# Antibody edits against a Turicibacter DUF739 family protein

The target is a DUF739 family protein from an unclassified Turicibacter.

Target sequence: MNKNKLKGKIVECGFTYKKMANFLGVSETTFTAKINGKTKFSIDEAKELSSRLCLNEDEILKIFFDKKLAKTQ

Starting Fv, with VH and VL each numbered sequentially: VH: QVQLQQSGAELVKPGASVKLSCKASGYTFTDYDMQWVKQRPGQGLEWIGEIDPEEGVINYNQKFKGKATLTVDTSSSTAYMQLSSLTSEDSAVYYCANDRVAIDYWGQGTTLTVSS VL: DVVMTQTPLSLPVSLGDQASISCRSSQSDLPFDPALLIHWYLQKPGQSPKLLIYKGSKRASGVPDRFSGSGSGTDFTLKISRVEAEDLGVYFCSQEHGSLLTFGGGTKLEIK

The two are predicted to dock like this:
Amino acid sequence: MNKNKLKGKIVECGFTYKKMANFLGVSETTFTAKINGKTKFSIDEAKELSSRLCLNEDEILKIFFDKKLAKTQ
Amino acid sequence: QVQLQQSGAELVKPGASVKLSCKASGYTFTDYDMQWVKQRPGQGLEWIGEIDPEEGVINYNQKFKGKATLTVDTSSSTAYMQLSSLTSEDSAVYYCANDRVAIDYWGQGTTLTVSS
Amino acid sequence: DVVMTQTPLSLPVSLGDQASISCRSSQSDLPFDPALLIHWYLQKPGQSPKLLIYKGSKRASGVPDRFSGSGSGTDFTLKISRVEAEDLGVYFCSQEHGSLLTFGGGTKLEIK
Repeated sequence: MNKNKLKGKIVECGFTYKKMANFLGVSETTFTAKINGKTKFSIDEAKELSSRLCLNEDEILKIFFDKKLAKTQ
Repeated sequence: QVQLQQSGAELVKPGASVKLSCKASGYTFTDYDMQWVKQRPGQGLEWIGEIDPEEGVINYNQKFKGKATLTVDTSSSTAYMQLSSLTSEDSAVYYCANDRVAIDYWGQGTTLTVSS
Repeated sequence: DVVMTQTPLSLPVSLGDQASISCRSSQSDLPFDPALLIHWYLQKPGQSPKLLIYKGSKRASGVPDRFSGSGSGTDFTLKISRVEAEDLGVYFCSQEHGSLLTFGGGTKLEIK
């Protein structure tokens, strides 16, 4: 997961970590652990974030799949 | 048990300003954004903007930049919207609403009449 | 600049009828799952709007299962399987686009 691109997108869209945590139904502490790469976002969480942040297909691949999919695609 | 109690109806002159209030109870005020929505008589809903009551982040509909100013007082769990340079186009019912995943609980609305 | 177009503007029904209300988004760059950003509200006469359906298909607390939401891409639908008198009023859809929010123009559900 490219955490710096994801963090940049959250700020660009005008959201706070609290708002993003509310969207996912998790605590702000849990969201902070996920955004910092300490724990992973689930597939459903990645879908929610991708829609809320208006990510296109390329951005989704670069942010959530860069370790595996970005190198093979 | 969530309640958003809005201030009473206002009758004002063109060119004046007005400050509308929205007092929250039944939840932790800083947990959710406060939304503001305009509804003219017989017309649809227009989103004005939102404010994060903890961090103070504000997002406006571009149409309302310079018209509306959103603030909060966390000590009284009250959100405010000031409308400036009033015209007859500003005559409407104004709602506050909290926002968790979507806009959820709405205040009763405040009717603003700009006399002309 | 997203516009939500609701149809019809007025929907006369008899009690017990099925009702269907449509919203179309002008958004050109579709998000991954557009339905997650779509919410539906009911404003009964003389009342504030109330959340009815969120994230395209999830019913808000206390909303009967005769209400359902569906749709994909730019086209979204609210259905009422059997209209009751308490369902009468104006229905609004909304779409989130980042931190921005746009409402549809409304559909008045009324008795024939």

All structures here are predictions, and every effect on binding is computed from a modelled interface, not measured.

Round 1. VH Thr30 to Ser, VH Asp99 to Glu and VL Leu101 to Val together make computed binding go up. Ser30 keeps the backbone hydrogen bond to target Lys18, and neither residue at VL position 101 makes steady contact. In CDR-H3, the longer Glu99 retains the salt bridge to target Lys19 and also reaches Phe23. That reach may help, though the edits cannot be separated. This variant becomes the current lead.

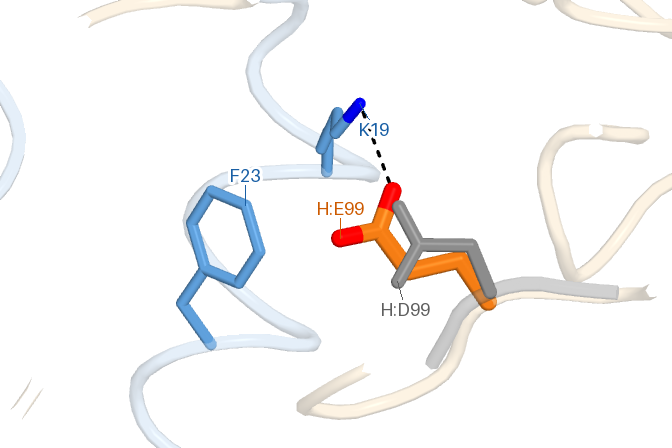
VH Asp99 to Glu near target Lys19 and Phe23, with the old side chain gray, the new one orange and target residues blue. In every panel, a dashed line is a polar contact in that particular model; the text counts only contacts that most of the models share.

Round 2. With VL Glu96 to Ala, predicted affinity increases. This CDR-L3 position gives up a salt bridge and now only grazes target Arg52. New packing appears elsewhere: VL Pro31 meets target Cys54, while VL Leu37 and Lys55 meet target Phe23. The smaller side chain may allow a closer fit worth more than the ion pair. The edit is kept.

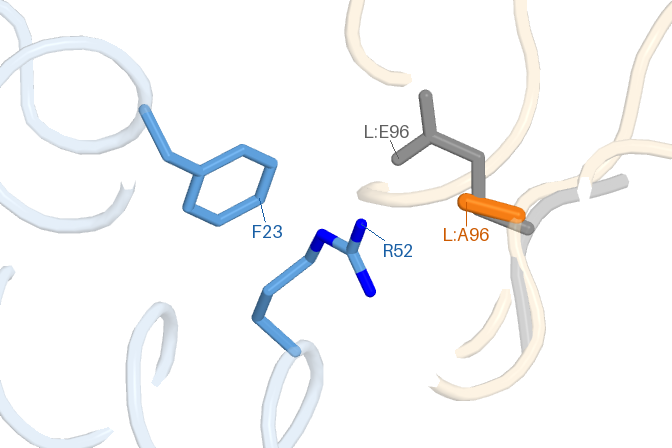
VL Glu96 to Ala, with target Phe23 and Arg52.

Round 3. VH Asp52 to Leu, VL Leu36 to Trp and VL Gly98 to His are predicted to weaken binding greatly. No reliable pose emerges. In the current lead, Asp52 bonds to target Thr16 and Lys18, Leu36 rests on target Glu48 and Ser51, and the Gly98 backbone bonds to target Arg52. Lost charge pairing or added bulk could be responsible. The edits are dropped.

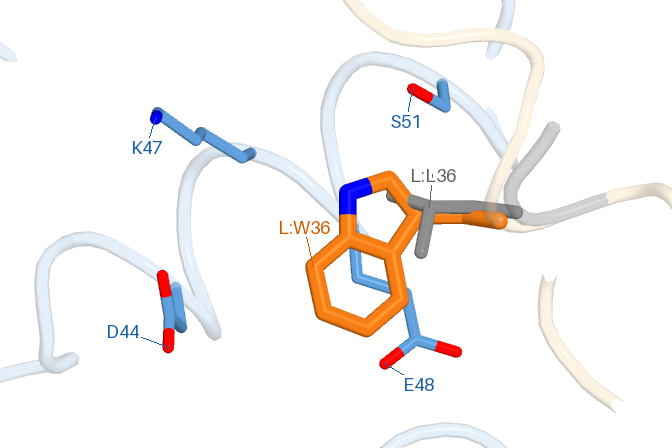
VL Leu36 to Trp, with target Asp44, Lys47, Glu48 and Ser51.

Round 4. VL Leu37 to Asn leaves computed binding about the same. This CDR-L1 position trades packing against target Phe23, Ser51 and Arg52 for a hydrogen bond to the Ser51 backbone. The polar contact appears to offset the lost packing, and the current lead stays.

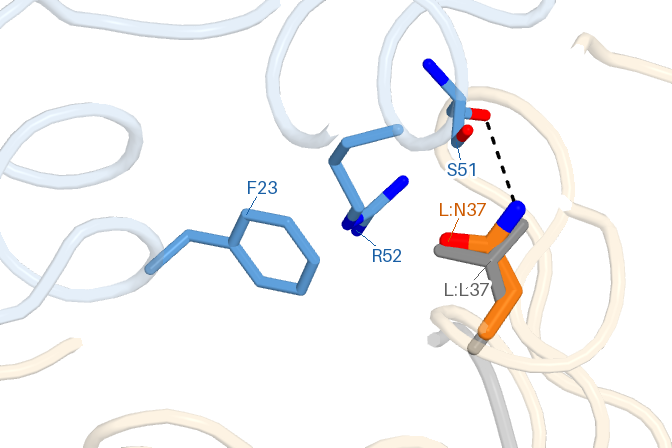
VL Leu37 to Asn, with target Phe23, Ser51 and Arg52.

Round 5. The calculation strongly disfavors VH Val57 to Ile, VH Arg100 to His and VL Lys55 to Ser. In CDR-L2, Lys55 forms a salt bridge with target Glu48, bonds to the Phe23 backbone and packs against both residues. The short serine keeps none of this, making it the likeliest cause. However, Ile57 also loosens contact with target Thr16, while VH position 100 remains peripheral. None is retained.

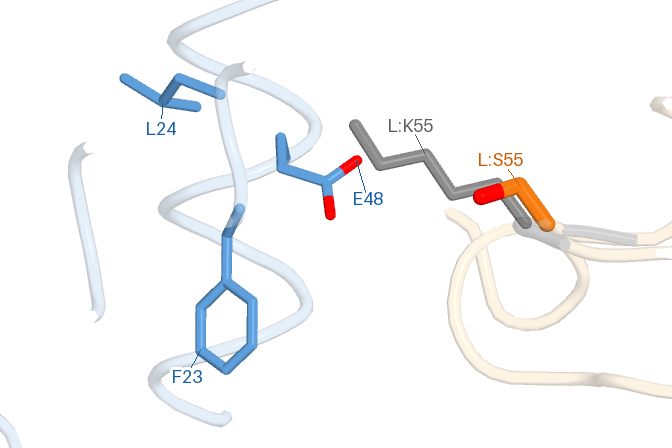
VL Lys55 to Ser, with target Phe23, Leu24 and Glu48.

Round 6. VL Leu36 to Pro sends computed binding sharply down. Proline still touches target Glu48 and adds a backbone hydrogen bond to Arg52, but leaves Ser51. Nearby, VL Pro31, Phe32 and Leu37 lose packing on target Cys54, Ile60 and Phe23, respectively. The rigid ring may reshape CDR-L1 in a way that suits its present neighbors poorly. Leucine stays.

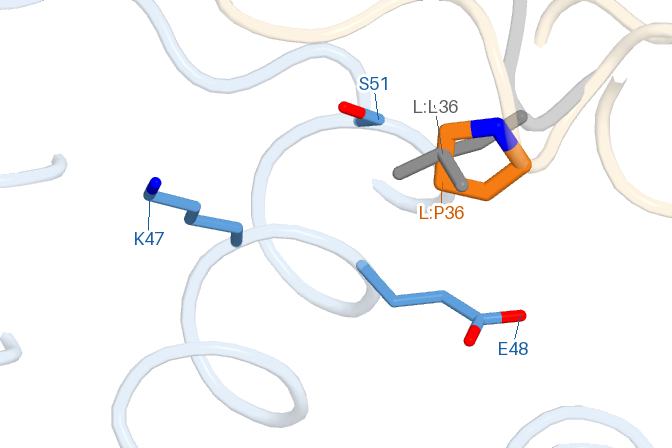
VL Leu36 to Pro, with target Lys47, Glu48 and Ser51.

Round 7. Predicted affinity decreases steeply with VL Asp33 to Pro, which is discarded. Asp33 makes a backbone hydrogen bond to target Ser51, whereas the variant has no dependable pose. Proline restricts the backbone and lacks an amide hydrogen, so it may disturb the loop geometry behind that bond.

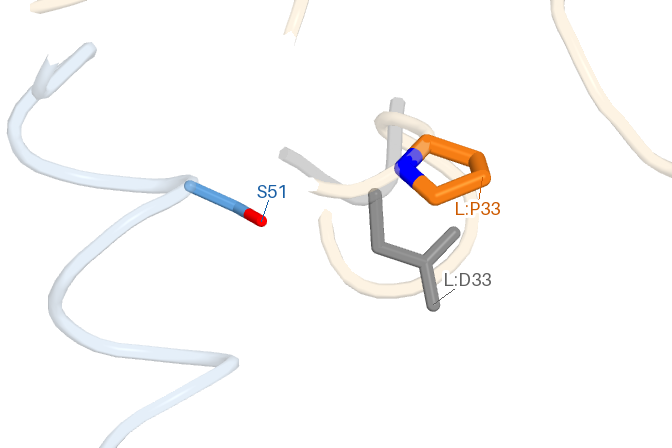
VL Asp33 to Pro, with target Ser51.

Round 8. VH Arg100 to Asp, VH Val101 to Tyr and VL Leu37 to Asp are expected to hurt considerably. Both VH positions only skim target Asn22 and Phe23, before and after. Asp37 bonds to target Ser51 but loses packing on Phe23 and Arg52. Since neutral asparagine is tolerated there, burying a charge may be costly, although the VH edits could also be responsible. The current lead is unchanged.

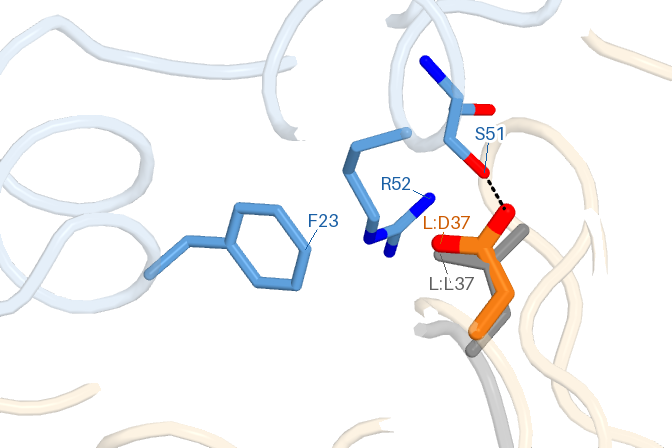
VL Leu37 to Asp, with target Phe23, Ser51 and Arg52.

Round 9. Under VH Glu99 to Asp, VL Pro34 to Leu and VL Ala96 to Glu, computed binding goes far down. Asp99 still pairs with target Lys19, Glu96 regains target Arg52, and VL position 34 has no steady contact either way. Yet VL Pro31 leaves target Ser51 and Cys54, and VL Leu37 leaves target Phe23. As in round 2, packing seems to matter more than the Arg52 salt bridge, though losing Pro34 may also alter the loop. The set is dropped.

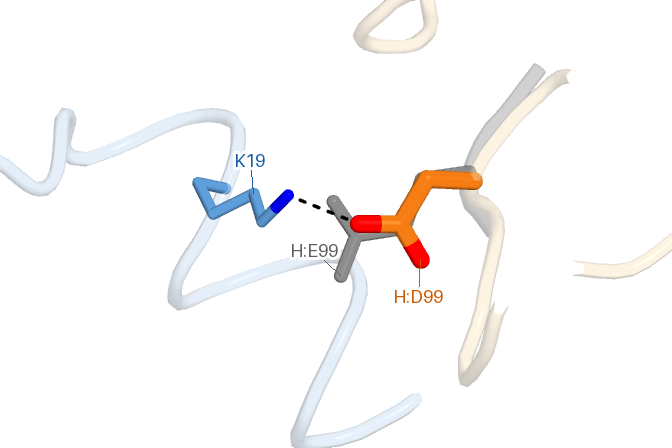
VH Glu99 to Asp, with target Lys19.

Round 10. VH Arg100 to Lys, VL Leu36 to Pro and VL Leu37 to Asn are predicted to strengthen binding. Pro36 now packs on both target Glu48 and Ser51, while Asn37 bonds to the backbone and side chain of Ser51 and packs on Arg52. VL Lys58 gains a salt bridge to target Glu48. Alone, the proline is strongly disfavored and the asparagine neutral, so the two may accommodate each other. Lys100 makes little contact, but its contribution cannot be excluded. All three enter the current lead.

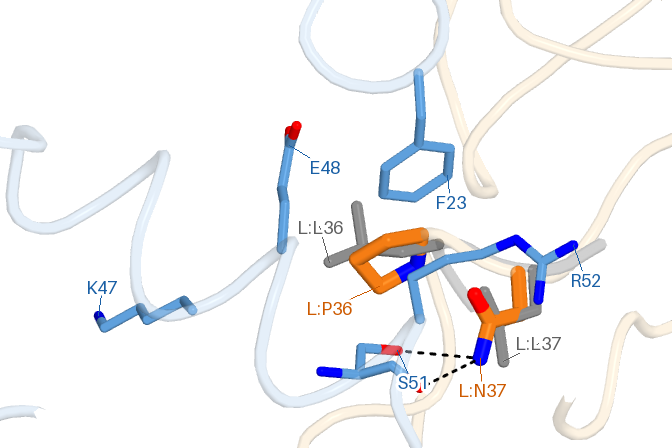
VL Leu37 to Asn and VL Leu36 to Pro, with target Phe23, Lys47, Glu48, Ser51 and Arg52.

Round 11. Predicted affinity holds roughly steady with VH Ser30 to Gly, VL Pro36 to Met and VL Gly98 to Leu. Positions 30 and 98 keep their backbone bonds to target Lys18 and Arg52, and Met36 covers the same residues as proline. Leu98 adds packing on target Leu53 and Cys54, without a net gain for the set. The current lead stands.

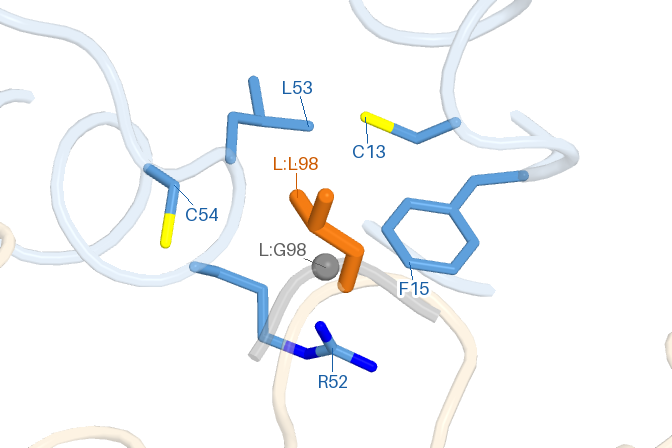
VL Gly98 to Leu, with target Cys13, Phe15, Arg52, Leu53 and Cys54.

Round 12. VH Asp52 to Ser, VL Lys55 to Phe and VL Ser99 to Asn are heavily disfavored by the calculation. The complex cannot be placed with confidence. The edits remove the charges that pair with target Lys18 and Glu48, and replace a serine resting on target Phe15. The lost salt bridges are plausible causes, consistent with rounds 3 and 5. Nothing is carried forward.

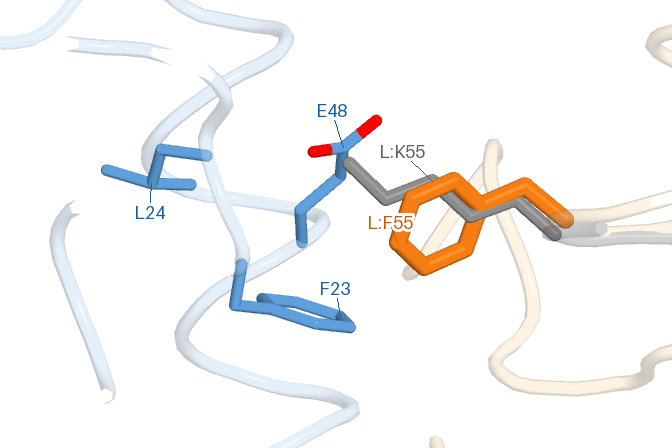
VL Lys55 to Phe, laid onto the earlier design's pose, with target Phe23, Leu24 and Glu48.

Round 13. With VH Tyr32 to Lys, VH Glu54 to Asp and VL Gly98 to Asp, computed binding goes down markedly. Again the pose is uncertain. Tyr32 packs on target Asn22, and lysine would bring positive charge toward an already basic helix. Asp54 shortens an acid that pairs with target Lys18, and Asp98 would put charge near target Leu53 and Cys54. Any of these could contribute, and all are dropped.

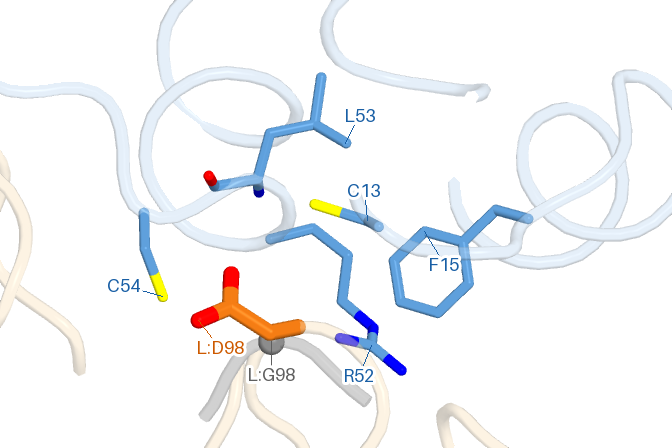
VL Gly98 to Asp, laid onto the earlier design's pose, with target Cys13, Phe15, Arg52, Leu53 and Cys54.

Round 14. VH Gly56 to Leu is predicted to make little difference. Neither residue at this CDR-H2 position contacts the target steadily, so the added side chain presumably has nothing to grip. Glycine stays.

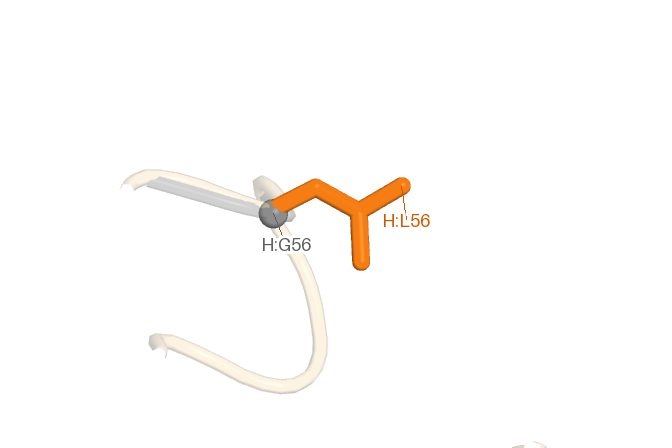
VH Gly56 to Leu, with no target residue close enough to draw.

Round 15. VL Asp33 to Glu is expected to hurt substantially. The charge is preserved, yet the backbone bond to target Ser51 disappears, as does the salt bridge from VL Lys58 to target Glu48. Together with round 7, this suggests that aspartate supports a particular CDR-L1 shape. The edit is not kept.

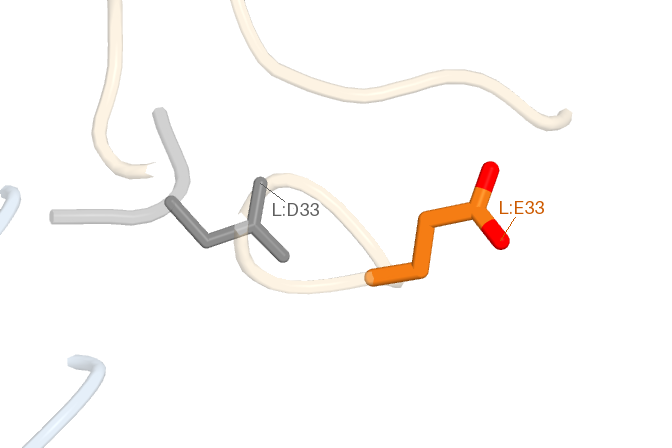
VL Asp33 to Glu, with the old binder laid onto the new pose and no target residue close enough to draw.

The best design overall comes from round 10, with a confidently modelled interface and predicted binding far above that of the start. It carries VH Ser30, Glu99 and Lys100, and VL Pro36, Asn37, Ala96 and Val101.

Final sequence: VH: QVQLQQSGAELVKPGASVKLSCKASGYTFSDYDMQWVKQRPGQGLEWIGEIDPEEGVINYNQKFKGKATLTVDTSSSTAYMQLSSLTSEDSAVYYCANEKVAIDYWGQGTTLTVSS VL: DVVMTQTPLSLPVSLGDQASISCRSSQSDLPFDPAPNIHWYLQKPGQSPKLLIYKGSKRASGVPDRFSGSGSGTDFTLKISRVEAEDLGVYFCSQAHGSLVTFGGGTKLEIK

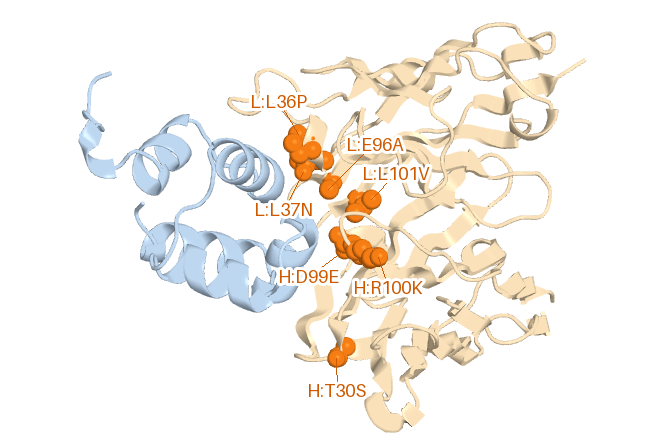
The final complex, with the target pale blue, the binder pale orange and side chains that differ from the start as orange spheres.

Against this target, the predictions favor complementary charge at two sites. Acidic VH Asp33, Glu50 and Glu99 meet target Lys19, and VH Asp52 and Glu54 meet target Lys18. Long, basic VL Lys55 and Lys58 meet target Glu48, with Lys55 also engaging Phe23. Every variant lacking VH Asp52 or VL Lys55 fares much worse, although none tests either alone.

Around target Ser51 and Arg52, the predictions favor close fit. CDR-L1 supplies packing from Pro31 and aromatic Phe32, a backbone bond from Asp33, and neutral hydrogen bonding from Asn37. Small, uncharged alanine is preferred to glutamate at VL position 96, despite the salt bridge it gives up. The calculations argue against proline or glutamate at VL position 33, and against introducing VL Pro36 without its accompanying edits.